The target is an ASCH domain-containing protein from the Patescibacteria group, possibly a single domain of a longer chain. Its site spans a patch of strands and loops on one side and, on the other, a helical surface interrupted by a short loop. The binder is an antibody Fv.

Target sequence: MTKTHTVSIREVDRKFFKAIKDGTKITETRAATEKYRAIKEGDILDFVCGKDHVQKKVVGVKLFRTVEEMAGELGIKQIMPFVNSLEEMKQIYYSFPNYKEKIEEFGLVVFELE

Starting Fv: VH: EVKLEESGGGLVQPGGSMKLSCAASGFDTKVMDSDWVRQSPEKGLEWVAEIENPDDDYAIHYAESVKGRFTVSRDDSKSSVYLQMNSLRAEDTGIYYCSGDSYTYWGQGTLVTVSA VL: QVVLTQSPGIMSASPGEKVTITCSASSSIYNIYWFQQKPGTSPKLWIYSTSNLLSGVPARFRGSGSGTSYSLTISRMEAEDAATYYCQQTMSSPYTFGGGTKLEIK

Predicted starting complex, target first:
Amino acid sequence: MTKTHTVSIREVDRKFFKAIKDGTKITETRAATEKYRAIKEGDILDFVCGKDHVQKKVVGVKLFRTVEEMAGELGIKQIMPFVNSLEEMKQIYYSFPNYKEKIEEFGLVVFELE
Amino acid sequence: EVKLEESGGGLVQPGGSMKLSCAASGFDTKVMDSDWVRQSPEKGLEWVAEIENPDDDYAIHYAESVKGRFTVSRDDSKSSVYLQMNSLRAEDTGIYYCSGDSYTYWGQGTLVTVSA
Amino acid sequence: QVVLTQSPGIMSASPGEKVTITCSASSSIYNIYWFQQKPGTSPKLWIYSTSNLLSGVPARFRGSGSGTSYSLTISRMEAEDAATYYCQQTMSSPYTFGGGTKLEIK
């Protein structure tokens, strides 16, 4: 039973959308809210940026409590190929409205993409 | 060419009600977060309310000054977001902007005047 | 809630002059957004996530800062840069704005 889940990407983050599309970004990270915790291996993520779509199959799911734990386990480049430091990564995640609080409450989920 | 257009502003008496609309085009509104921001000479820019997109938990938040009086809603079939304003006060006077995709897109604004 | 205090409230600059506008937060935050607004128009997102210029924003603009202290800098003032600039934090609700800095051309 394969489900497709819509995953929005802001226009200002289009470089990450393009990296997903061309295969250089092989993971996607979200605060592990109820929606994202329900996503399983084998499901499809439909990434949407503006009117543009790209679909990717989930081949792995990992949970972390903090950005620091996630970056230490996976490495910064695997998570964000254009980013060179943990502090820069945190600034990007915390630029989403209310996301620092969401991460503190729910932790993080990482989807590995085919 | 994303476009947001506010409408529904005008003159209203204190205690009255008004509903603002924000029509979106050029974007899949099902995935766009939306915010209402108002502007007055006395207070400058003031965040009023948000409604997050359906894929990010549907959270709705209000500024304390409008909580209980204003209600934000969306109708994705009409590519529209709404702000229902009740129990209006003189301090609610201002230009109301609709903003989307984490403040990337803005409408032209609609003037609300609450005359005391 | 986080209070943002912009400084100066109003300033003038000659063409070619370096301009710095500051935004101070009442408690530590991770990011700031900057908006440009010209009379009779809506605000435009100018800089996001502290230092990233929106597409079409001239390279003479720079954003910087961390913690409680953030700034917008124009390396060489041009007449088209005359506008009001606002900072905003979006880390936690309510998503407060600074009071604005009106930048005028001499």

Binder residues are marked HC or LC and numbered sequentially along each chain; unmarked residues are the target's. Every structure and binding change here is a computed prediction, not an observation.

We begin with HC V31Q, LC Y30F and LC S92P. HC V31 rests against S8 and V48, LC Y30 lies across K90, Y94 and K100, and LC S92 only grazes N98 and E101. The set is predicted to diminish binding, so the starting Fv remains the parent, the design on which the next changes are made. The new LC side chains keep the old contacts, while HC Q31 leaves V48 for T6 and hydrogen-bonds to S8, which loses its bond to HC N53. A polar amide may be a poor neighbour for V48, though the changes cannot be separated.

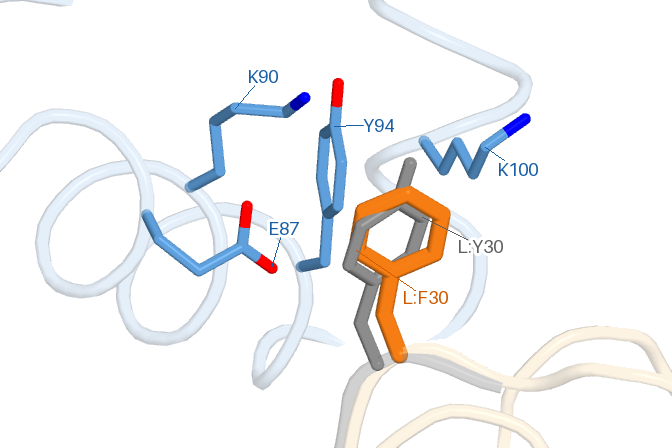
LC Y30F beside target E87, K90, Y94 and K100, with the old side chain gray, the new one orange and target residues blue. These views use one predicted model apiece and draw its polar contacts as dashes; a bond that most other predictions lack is treated as absent in the text.

The next change, LC Y95F, removes the hydroxyl from a ring that hardly reaches P97 and N98. Predicted affinity rises, and this becomes the parent. The phenylalanine settles against both residues, and N98 gains hydrogen bonds from HC E50 and the LC S93 backbone, although the salt bridge from HC D55 to K35 is lost. Without its hydroxyl, the ring probably fits closer to this target loop.

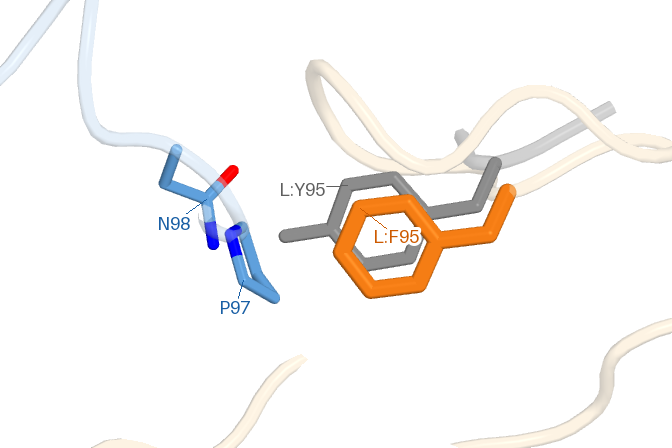
LC Y95F with target P97 and N98.

HC V31L lengthens the aliphatic side chain lying on S8 and V48. It is predicted to be tolerated, without benefit, and the parent stays. Leucine keeps those contacts and adds T6, but HC D28 lets go of V48 and H53, so gains and losses may cancel.

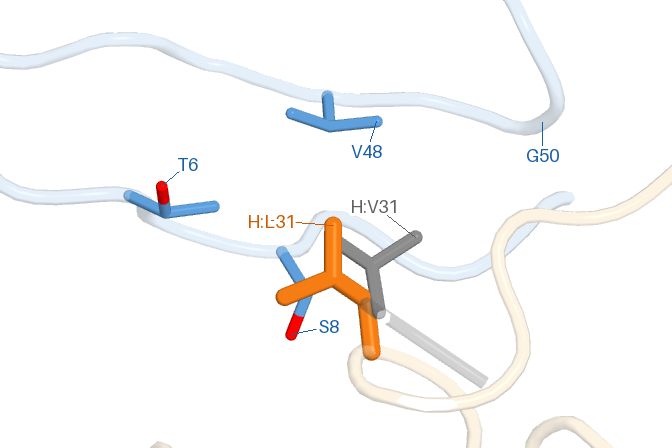
HC V31L with target T6, S8, V48 and G50.

HC D55W, LC Y30Q and LC N31S come together. In the parent, HC D55 hydrogen-bonds to S8 and Y36, pairs with R30 and touches K35; LC Y30 meets Y94 and K100, and LC N31 meets S95. Predicted binding is essentially unchanged, and none is kept. Tryptophan trades the polar network for contact with Y36, and LC Q30 loses K100. LC S31, however, fits against Q91, Y94 and S95 and bonds to the Q91 backbone, which may compensate.

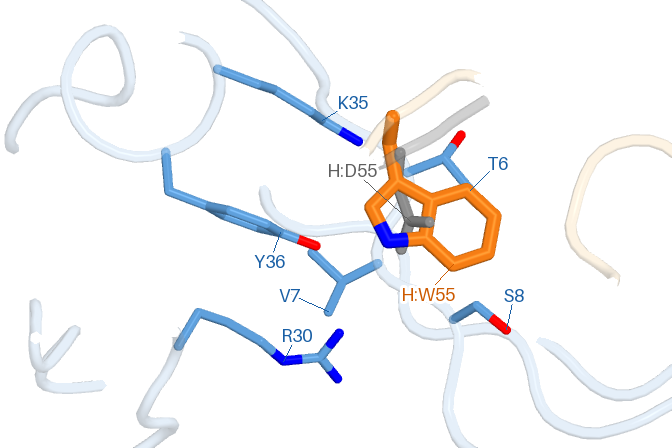
HC D55W among target T6, V7, S8, R30, K35 and Y36.

HC D28N and HC D55N each turn an acid into an amide. HC D28 touches V48 and hydrogen-bonds to target H53, while HC D55 has the network just described. The pair is neutral for predicted affinity and is set aside. HC N28 retains only V48; HC N55 moves to T6 and bonds through its backbone to K35, leaving Y36 to HC D56. Neither charge seems indispensable, perhaps because the binder has other polar groups to offer.

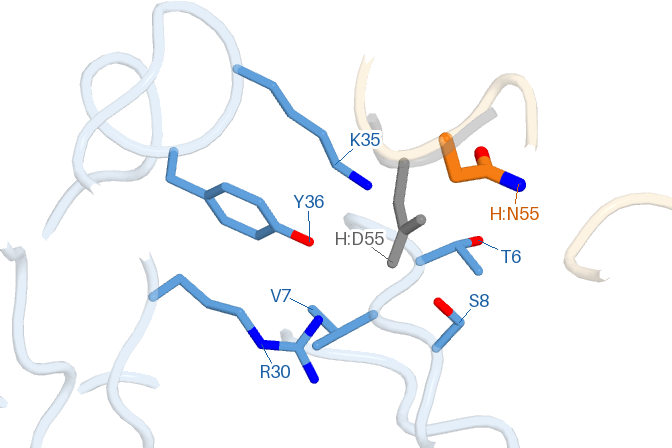
HC D55N among target T6, V7, S8, R30, K35 and Y36.

HC V31L is now paired with LC N31W, replacing the valine on S8 and V48 and the asparagine against S95. The predicted loss is large, and the pair is dropped. HC L31 touches T6 and V48 but no longer S8, and the indole lies along Q91, Y94 and S95. Since the leucine alone is tolerated in this same parent, suspicion falls on the tryptophan. Its bulk may keep the light chain from seating against the helix.

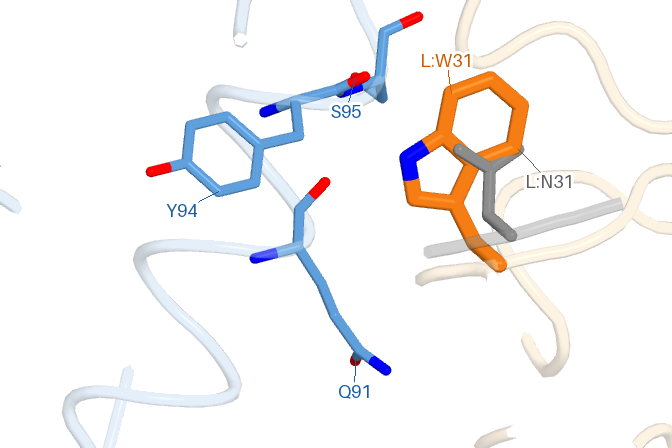
LC N31W with target Q91, Y94 and S95.

The following step makes HC S102T and LC T90I. The serine leans on R10, and the threonine skims the stretch from S95 to N98. Together they are predicted to be advantageous, and both are carried forward. HC T102 keeps R10 and reaches P97, while LC I90 also presses on P97 and makes a main-chain hydrogen bond with the N98 backbone. Enclosing the proline ring in nonpolar groups is a plausible reason, though either change could account for the gain.

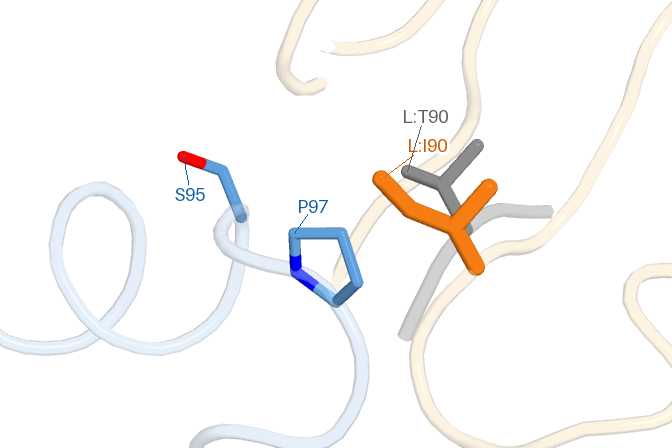
LC T90I with target S95 and P97.

Next come HC D55L, HC D101E and LC S92V. In the new parent, HC D55 touches T6 and forms a salt bridge with K35, HC D101 lies against R10 and bonds to the E11 backbone, and LC S92 is at the fringe of N98 and E101. Predicted affinity falls, so the parent stands. HC L55 keeps T6 without the salt bridge, HC E101 reproduces the aspartate's contacts, and LC V92 meets target E101. Elsewhere HC T102 slips off R10 and HC V31 off V48, suggesting a poorer heavy-chain fit that cannot be pinned on one change.

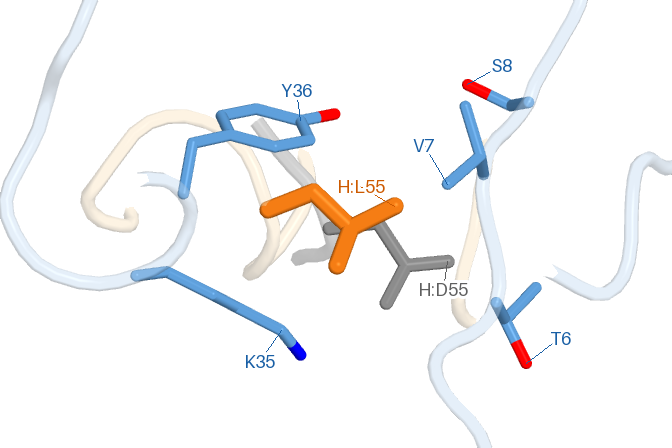
HC D55L among target T6, V7, S8, K35 and Y36.

Another step combines HC D33F, HC D101H and LC S49Q. HC D33 brushes P97, HC D101 holds R10 and E11, and LC S49 hydrogen-bonds to the Q91 backbone. This is predicted to be severely damaging and is discarded. The Fv can no longer be placed reliably on the target, so there are no new contacts to interpret. Every replacement is larger than the original, but crowding is only a guess.

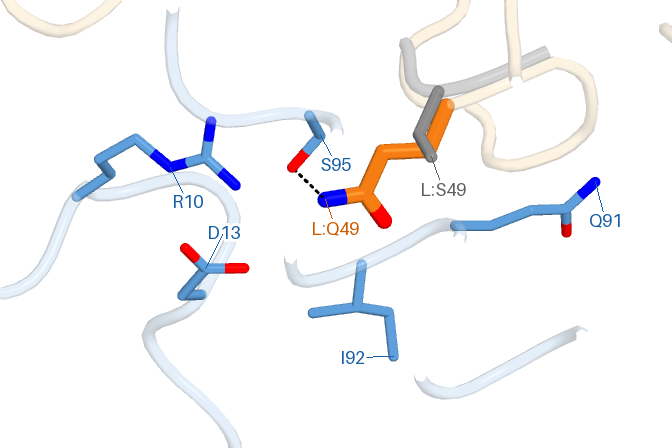
LC S49Q with target R10, D13, Q91, I92 and S95.

HC F27T and HC D101G remove, respectively, a ring lying on G50 and the carboxylate at R10 and E11. Predicted affinity falls steeply, and neither is retained. The threonine scarcely reaches G50 and K51, and the glycine makes no lasting contact. Losing the hydrogen bond to the E11 backbone, along with glycine's flexibility, may loosen CDR-H3, although the missing ring could matter too.

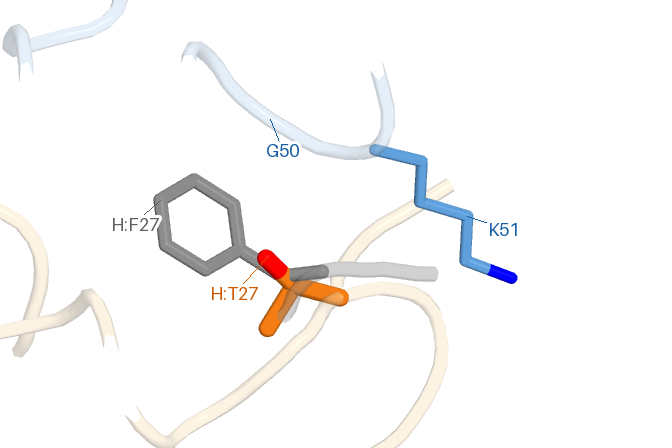
HC F27T with target G50 and K51.

HC D55N returns, accompanied by HC T104L and LC I29L. HC D55 sits at T6 and K35, HC T104 only just reaches E11 and V12, and LC I29 has no persistent target contact. The result is a predicted gain, and all three enter the parent. HC L104 now covers E11 and V12; HC N55 keeps T6 and swaps the K35 salt bridge for a hydrogen bond from its backbone; LC L29 stays off the target. The added packing on V12 and the stem of E11 is the most visible explanation, but it is not tested alone.

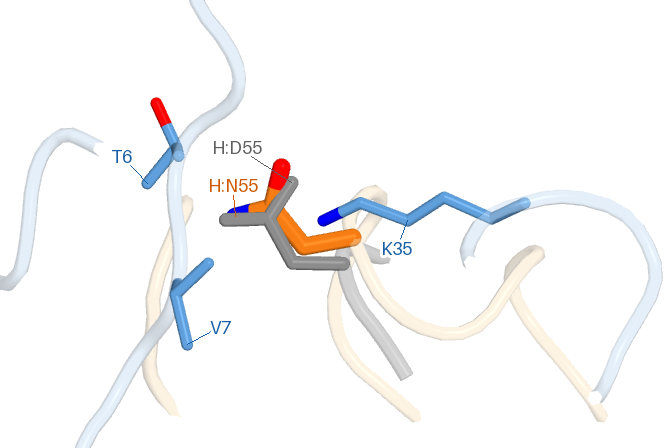
HC D55N with target T6, V7 and K35.

LC M91L alters a residue whose side chain lies along K100 and whose main chain bonds to that of N98. Predicted binding holds level, and methionine stays. Leucine preserves both interactions, as seems reasonable when one involves only backbone and the other needs just a nonpolar partner for the lysine stem.

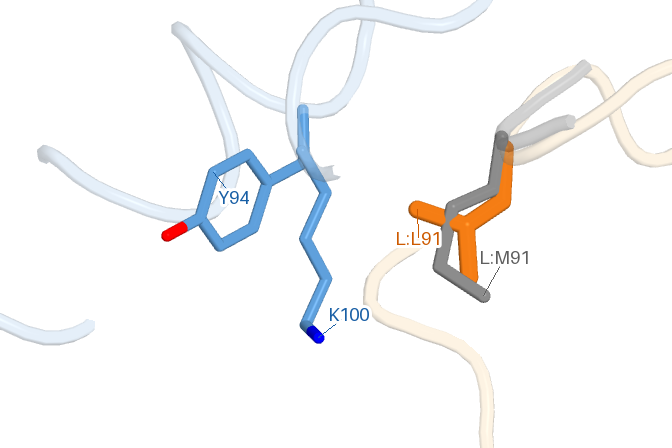
LC M91L with target Y94 and K100.

Then come HC D101N, HC Y105A and LC S49D. HC D101 still holds R10 and the E11 backbone, HC Y105 grazes E11, and LC S49 now only skirts Q91 and S95. The combination is predicted to diminish binding sharply, leaving the parent in place. HC N101 keeps just a glancing contact with E11, HC A105 has no stable one, and HC T102 loses P97. LC D49 also brings its negative charge close to target D13. Repulsion there and a weakened grip on R10 and E11 are both credible causes.

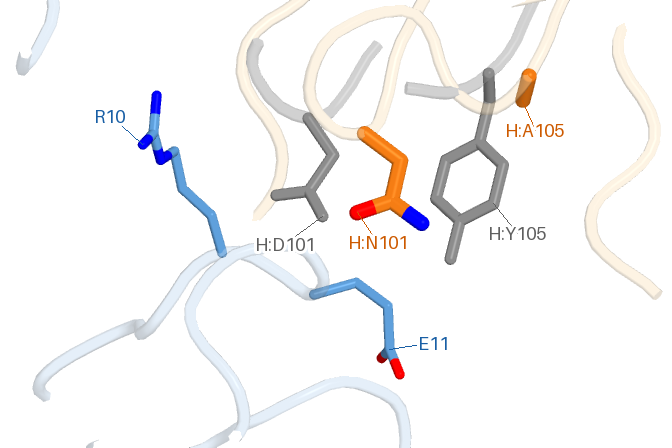
HC D101N and HC Y105A with target R10 and E11.

HC S34I changes a CDR-H1 serine that has no regular contact with the target. The change is predicted to be neutral and is not adopted. Isoleucine does not engage the target either, which probably explains the indifference.

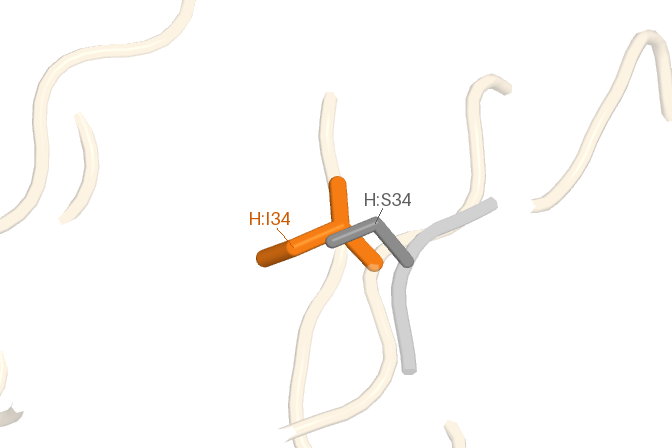
HC S34I, with no target residue near enough to be drawn.

HC N53S and HC L104Y replace an asparagine at the edge of S8 and the leucine covering E11 and V12. The pair is predicted to be tolerated but no better, so the parent is kept. The serine is just as marginal at S8, and the tyrosine covers the same residues as the leucine, suggesting that either large side chain can serve. Meanwhile HC N55 shifts from T6 and K35 to the S8 backbone.

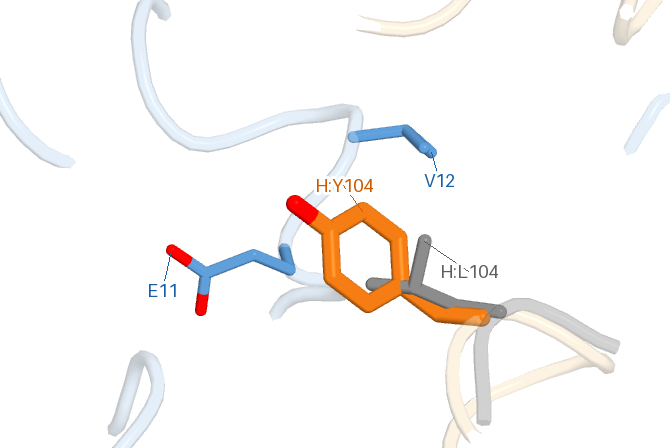
HC L104Y with target E11 and V12.

HC V31L is next combined with HC P54L and HC Y58F. The valine lies on S8 and V48, while the proline and tyrosine have no sustained contact with the target. The set is predicted to boost binding, and all three are kept. HC L31 retains both contacts and bonds to S8 through its main chain. HC L54 takes over T6 and the backbone bond to K35 from HC N55, which turns to S8, and HC D56 gains a salt bridge with K102. HC F58 stays off the target. Removing the proline may let CDR-H2 settle more closely, though no one change can be credited.

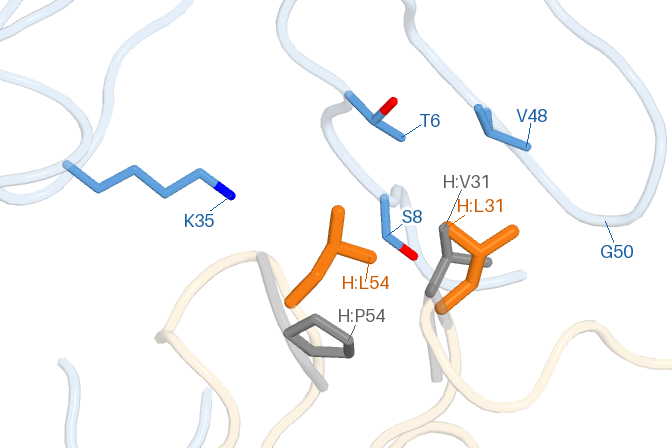
HC V31L and HC P54L with target T6, S8, K35, V48 and G50.

This is the best design overall, with a large predicted gain over the start. It carries HC V31L, P54L, D55N, Y58F, S102T and T104L, together with LC I29L, T90I and Y95F.

Final Fv: VH: EVKLEESGGGLVQPGGSMKLSCAASGFDTKLMDSDWVRQSPEKGLEWVAEIENLNDDFAIHYAESVKGRFTVSRDDSKSSVYLQMNSLRAEDTGIYYCSGDTYLYWGQGTLVTVSA VL: QVVLTQSPGIMSASPGEKVTITCSASSSLYNIYWFQQKPGTSPKLWIYSTSNLLSGVPARFRGSGSGTSYSLTISRMEAEDAATYYCQQIMSSPFTFGGGTKLEIK

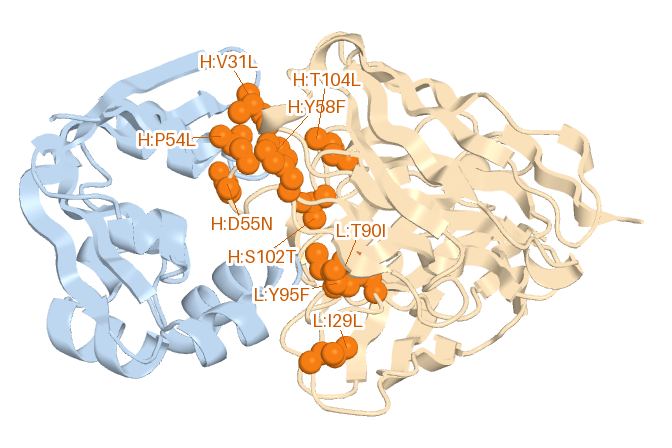
The whole final complex, with the target pale blue, the binder pale orange and side chains that differ from the start as orange spheres.

The predictions favor nonpolar groups around target P97, supplied by LC I90, LC F95 and the methyl of HC T102, with hydrogen bonds to N98 from HC E50, HC E52 and the CDR-L3 backbone. At R10 to V12 they favor aspartate at HC 101 and a large side chain, leucine or tyrosine, at HC 104. Along T6, S8 and V48, the preferred combination is aliphatic residues at HC 31 and HC 54 with asparagine at HC 55. On the helical side, LC 31 is best kept small and polar, methionine or leucine at LC 91 suits K100, and acids at HC 52 and HC 56 pair with K102.

The predictions argue against tryptophan at LC 31, an acid at LC 49 near target D13, and loss of the HC F27 ring. Every step that replaces HC D101, even with glutamate or asparagine, also gives a predicted loss. All of these warnings come from combined changes, so they mark risks rather than isolated effects.